Side-chain edits in a nanobody designed against an ATP-cone protein

The target was an ATP-cone domain-containing protein from Candidatus Saccharibacteria.

Target sequence: MRKKNSENLPVTDKLIKKILKTECKIENIPELDAQTVEFIVKKVVAWAEKKTIVTQSEFDKKLANEVKKFNTDLGFMIEQRNKLV

Starting nanobody, numbered sequentially along the chain: QVQLVESGGGLVQAGGSLRLSCAASGRTFSIKVMGWFRQAPGKEREFVAAIYLEVGLTYYADSVKGRFTISRDNAKNTVYLQMNSLKPEDTAVYYCAASLNGYNYRRPGYYDYWGQGTQVTVSS

The two are predicted to dock like this:
């Protein structure tokens, strides 16, 4: 039996919003506008819904690429957030 | 190296409409966001509207929401500000600005390039 749910983190609006809020706090910058966040959430959730399984690496890359459309530096930080510095 | 030139300002009666244009030239592919700001005599320069050029997402100051519309041309090097239902309090010099980073589109200090401004006067 495949343990799909325990290994396949659901890509949700709550998860994305938490990540964006946390990364802005780490960088000590204001949070993104709600309209910007909703645009990003919609794009990433729609992308994830087309996939059977989303790995952490794929998720981080997709989220980072969408954020870079609004702020290049923040997008880069999101891309690197799970890597040793 | 970006140059911004505004046009379309003038005198208009209250309730009227006016359309501003801002043409960008130079290294325009580097621009992430373009915005409009305005400054009335004796007041600080204030945010009016912005557009992220790649995605087309738009943002407005509360004072103009529902009355003003920012848009862009297909080449993404000219932006427009359609101003409807104009009020005397909209009287100001309107400035176009461009930002290469896009970090904080509401604050003038985050814009790298500025136009010379165009006067808008709304009479009673």

All structures and binding effects described here were predicted by computation, and none was measured.

The first round made the edit L57->R in the nanobody's CDR2, and the variant showed greatly reduced predicted binding. The leucine had rested against the target's helical residues Q35, F39 and F70. Arginine could not be placed with confidence, so its contacts were unknown, but a charged group probably suited the two phenylalanines poorly. The starting design remained the incumbent.

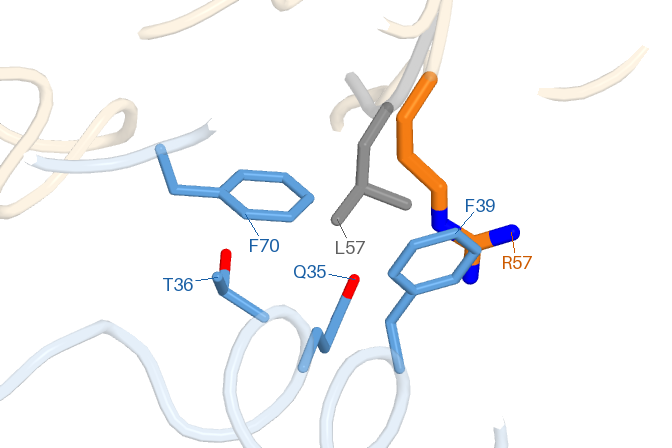
L57->R near target Q35, F39 and F70, with the old side chain in gray, the new one in orange and target residues in blue. These views use one predicted model apiece and draw its polar contacts as dashes; the text goes by what most predictions agree on, which may be fewer bonds.

Round two tried Y105->H in CDR3, and the binder was predicted to be tighter than the incumbent. Tyrosine had lain against D33, in a target loop, and formed a hydrogen bond with it. Histidine kept the packing without the bond. A smaller polar ring may have fitted better beside the aspartate, though the contacts alone did not explain the gain. This design became the incumbent.

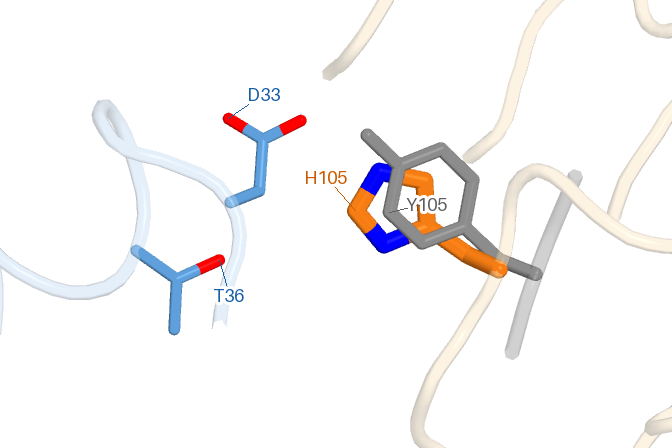
Y105->H beside target D33 and T36.

With L100->V in CDR3, round three preserved predicted binding. Both side chains only grazed the target's T72, so shortening the leucine presumably cost little. The edit was not kept.

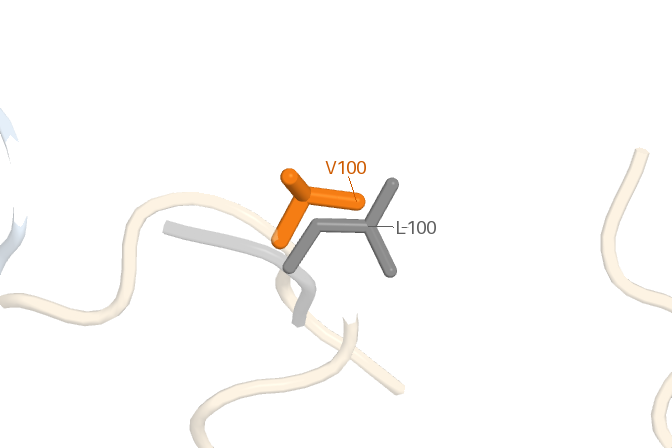
L100->V, with no target residue near enough to draw.

In round four, the Y103->G variant showed improved predicted binding. This CDR3 tyrosine had leaned on the target's I29 and N71. Glycine gave up those contacts, but its backbone formed a hydrogen bond with the backbone of target F70, and the binder's N101 settled against target T72. Removing the side chain apparently let the loop approach the target's main chain. The edit was carried forward.

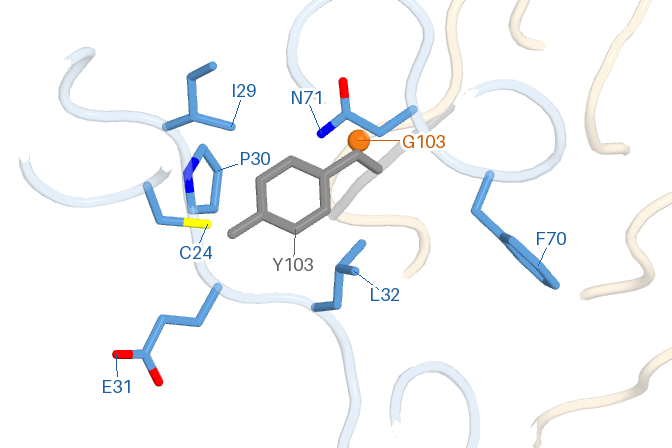
Y103->G near target I29, P30, F70 and N71.

Round five tested H105->V, which was predicted to bind more loosely than the incumbent. Valine made no lasting contact where histidine had met target D33. The binder's Y52 and N101 gained hydrogen bonds, but its E54, V55 and N104 lost packing against target K69, F39 and P30, respectively. A short, nonpolar branch seemed a poor partner for the aspartate, and histidine stayed.

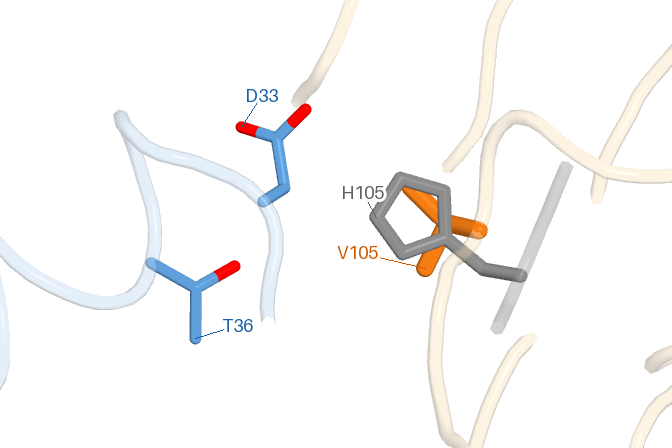
H105->V beside target D33 and T36.

Round six repeated L100->V on the updated incumbent, and predicted binding was again preserved. Either residue merely brushed target T72, consistent with a peripheral position. Leucine was retained.

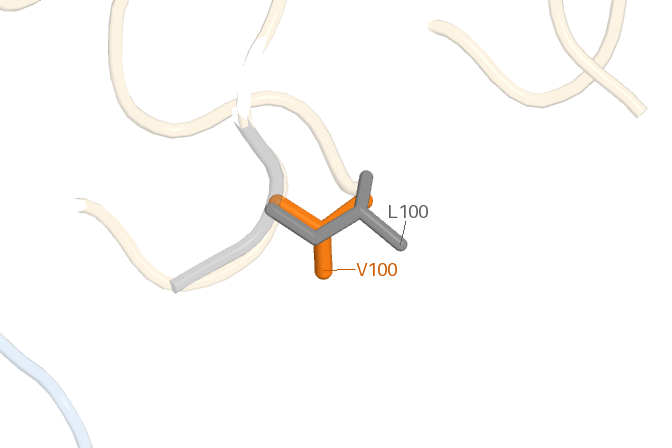
L100->V in round six, with no target residue in drawing range.

In round seven, the CDR1 variant K32->I showed sharply reduced predicted binding. Lysine had donated a hydrogen bond to the backbone of target K68 while lying along K69 and F70. Isoleucine, shorter and without a donor in its side chain, held no steady contact, and the binder shifted on the target. Its Y52 and G103 found new hydrogen bonds to the target backbone, but E54 lost target K69, V55 lost F70, and N101 lost its backbone bond to T72. The lysine had probably helped to anchor the pose, and the edit was discarded.

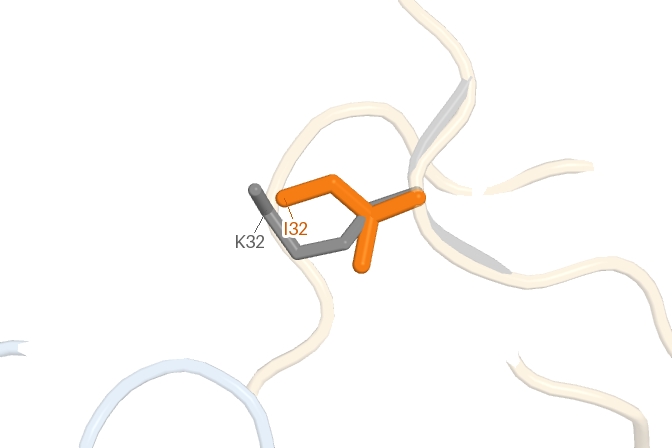
K32->I, with the old binder laid onto the new pose and no target residue close enough to draw.

Round eight introduced N101->R in CDR3, leaving predicted binding on par with the incumbent. Arginine kept the backbone hydrogen bond and the packing at target T72, and added a salt bridge to D73, while the binder's N104 lost touch with target P30. That loss may have offset the new ion pair, and salt bridges often yield little when they must compete with water. Asparagine stayed.

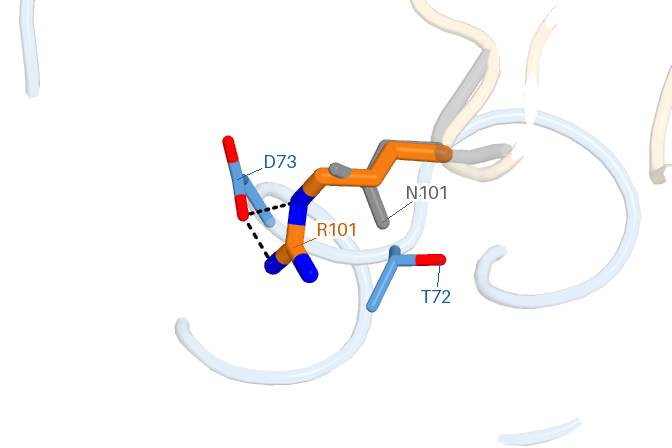
N101->R beside target T72 and D73.

Round nine combined Y52->F in CDR2 with G103->D in CDR3, and predicted binding was diminished. Phenylalanine sat against target F70 as tyrosine had. Aspartate traded glycine's backbone bond with F70 for a hydrogen bond to target N71, and the binder's N101 stopped packing against T72. The altered contacts pointed toward position 103, but the effects of the two edits could not be separated. Neither was kept.

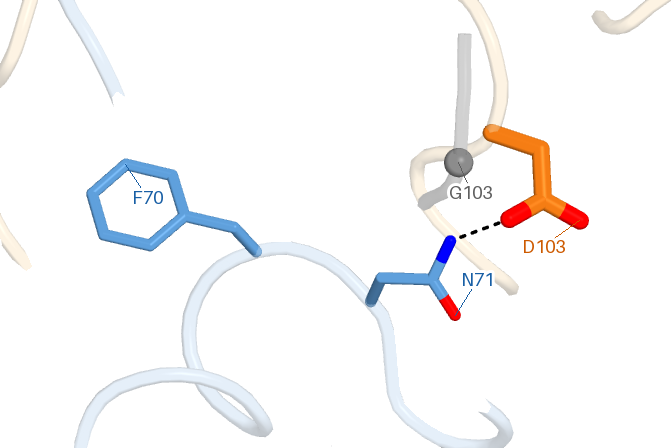
G103->D beside target F70 and N71.

The T58->S variant of round ten showed essentially unchanged predicted binding. This CDR2 residue bonded to target Q35 through its backbone, which serine did equally well, so threonine's methyl group appeared dispensable. The incumbent stood.

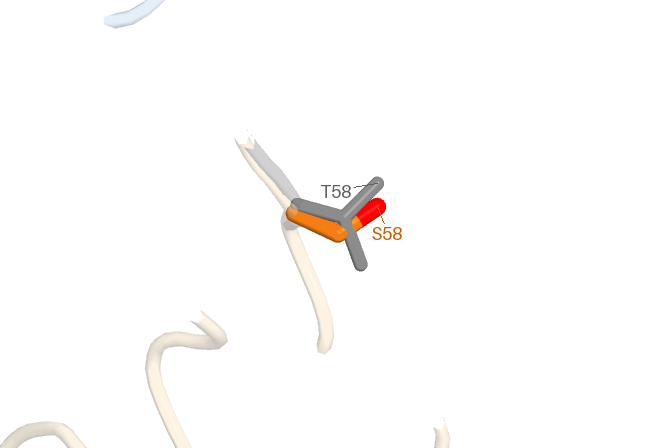
T58->S, with no target residue near enough to show.

Round eleven tried L57->H, and the binder was predicted to be far looser than the incumbent. Histidine still touched target F39 and F70, but the binder's V55 lost F39 and its N104 lost P30, while N101 gained a hydrogen bond to the backbone of target D73. Together with the arginine result, this suggested that the phenylalanine patch preferred a nonpolar partner and that contact alone was not enough. Leucine remained.

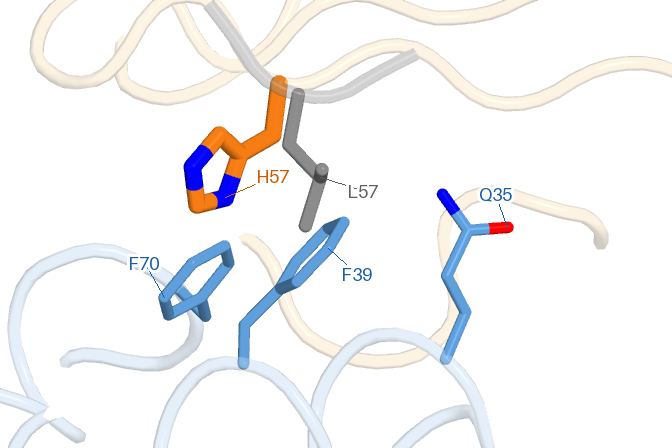
L57->H near target Q35, F39 and F70.

With H105->A, round twelve diminished predicted binding. Like valine, alanine failed to hold target D33. Again the binder's N104 lost target P30 and its Y52 gained a bond to the backbone of F70. Both small substitutes seemed to lack the reach of a ring, and histidine was retained.

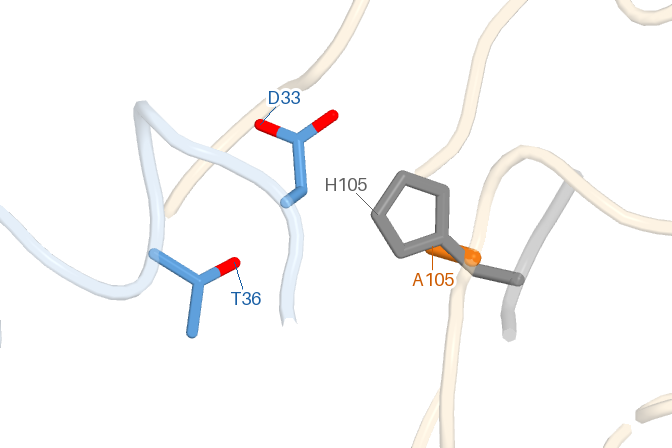
H105->A beside target D33 and T36.

In round thirteen, the CDR3 variant G102->D showed greatly reduced predicted binding. Glycine had only skimmed target F70, and aspartate did little more at F70 and N71. The damage lay with its neighbors: N101 lost its backbone bond and packing with target T72, and G103 lost its backbone bond with F70. The loop probably needed glycine's small size or conformational freedom here, and the edit was dropped.

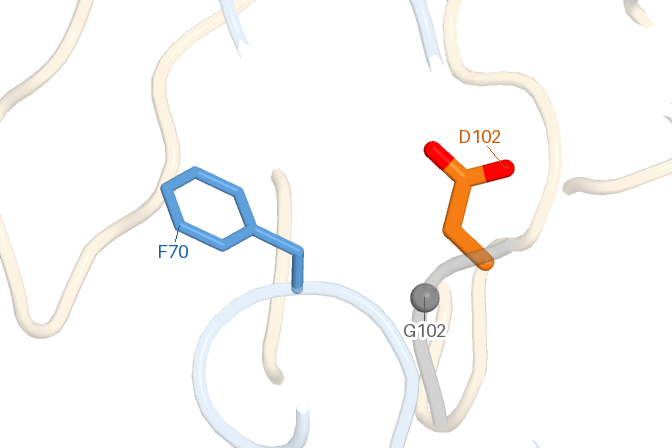
G102->D beside target F70.

Round fourteen paired K32->R in CDR1 with N104->D in CDR3, and the binder was predicted to be tighter than the incumbent. Arginine kept lysine's hydrogen bond to the backbone of target K68 and its packing along K69 and F70, and also reached T72. Aspartate only grazed target P30, where asparagine had packed, and the binder's N101 gained a further hydrogen bond to T72. Arginine's broader reach was a plausible contributor, but neither edit was tested alone. Both entered the incumbent.

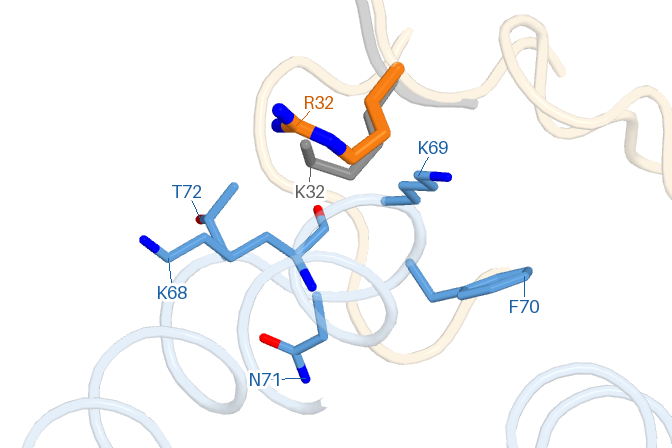
K32->R near target K68, K69, F70 and T72.

With G103->S, round fifteen diminished predicted binding. Serine made only glancing contact with target F70 and N71. The backbone bond to F70 disappeared, as did the packing of the binder's N101 on target T72. Even a small side chain seemed to disturb the fit, so glycine stayed.

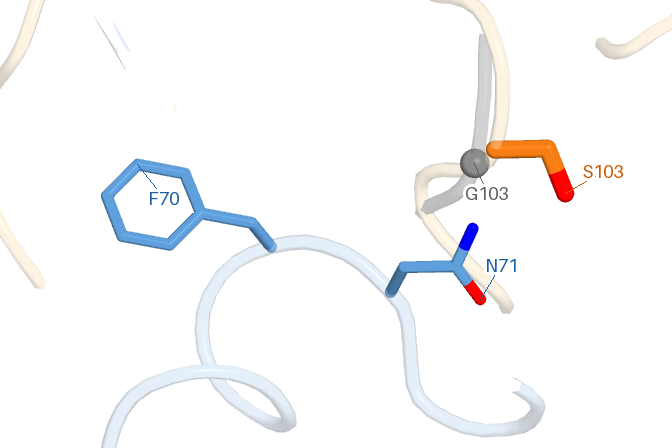
G103->S beside target F70 and N71.

In round sixteen, the G103->V variant showed much reduced predicted binding. Valine packed against target P30, but the same backbone bond and N101 packing were lost. Its branched side chain probably restricted the loop, and the new contact did not compensate. The edit was not kept.

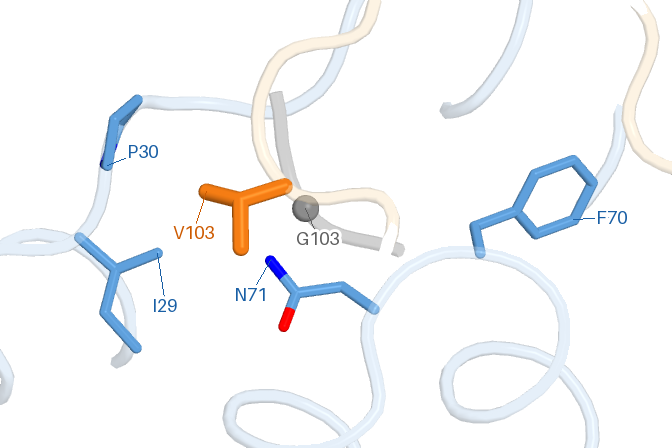
G103->V near target I29, P30, F70 and N71.

The best design overall came from round fourteen and carried K32->R, Y103->G, N104->D and Y105->H. It was predicted to bind far better than the starting nanobody, with moderate confidence in the modelled interface.

Final sequence: QVQLVESGGGLVQAGGSLRLSCAASGRTFSIRVMGWFRQAPGKEREFVAAIYLEVGLTYYADSVKGRFTISRDNAKNTVYLQMNSLKPEDTAVYYCAASLNGGDHRRPGYYDYWGQGTQVTVSS

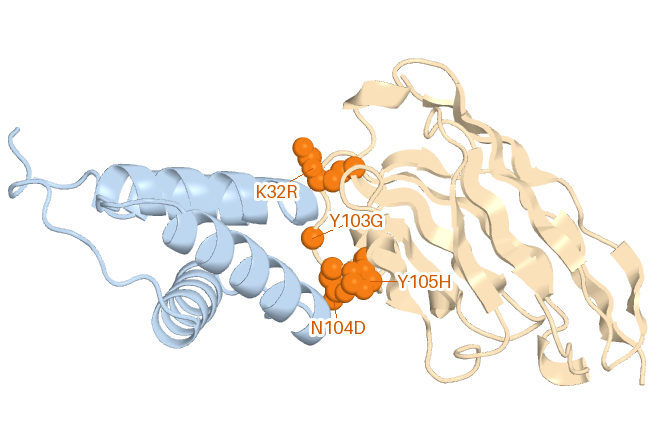
The final complex, with the target in pale blue, the binder in pale orange and side chains changed from the start as orange spheres.

Against this target, the predictions favored a binder that covered F39 and F70 with nonpolar side chains and formed hydrogen bonds to the backbone of K68, F70 and T72. Binder position 57 was best served by leucine, alongside V55 and Y52, and position 32 by a long hydrogen-bond donor such as lysine or arginine. Glycines at 102 and 103 appeared to let CDR3 meet the target's main chain. Position 105 favored a ring against target D33, with histidine ahead of tyrosine. The binder's R106 paired with that same aspartate, Y59 bonded to target T36 and E54 lay against target K69, though none of these was varied. Positions 58, 100 and 101 tolerated the substitutions tried, without gain. The predictions argued against polar or charged residues at 57, a shorter nonpolar residue at 32, small nonpolar residues at 105, and added side chains at 102 or 103.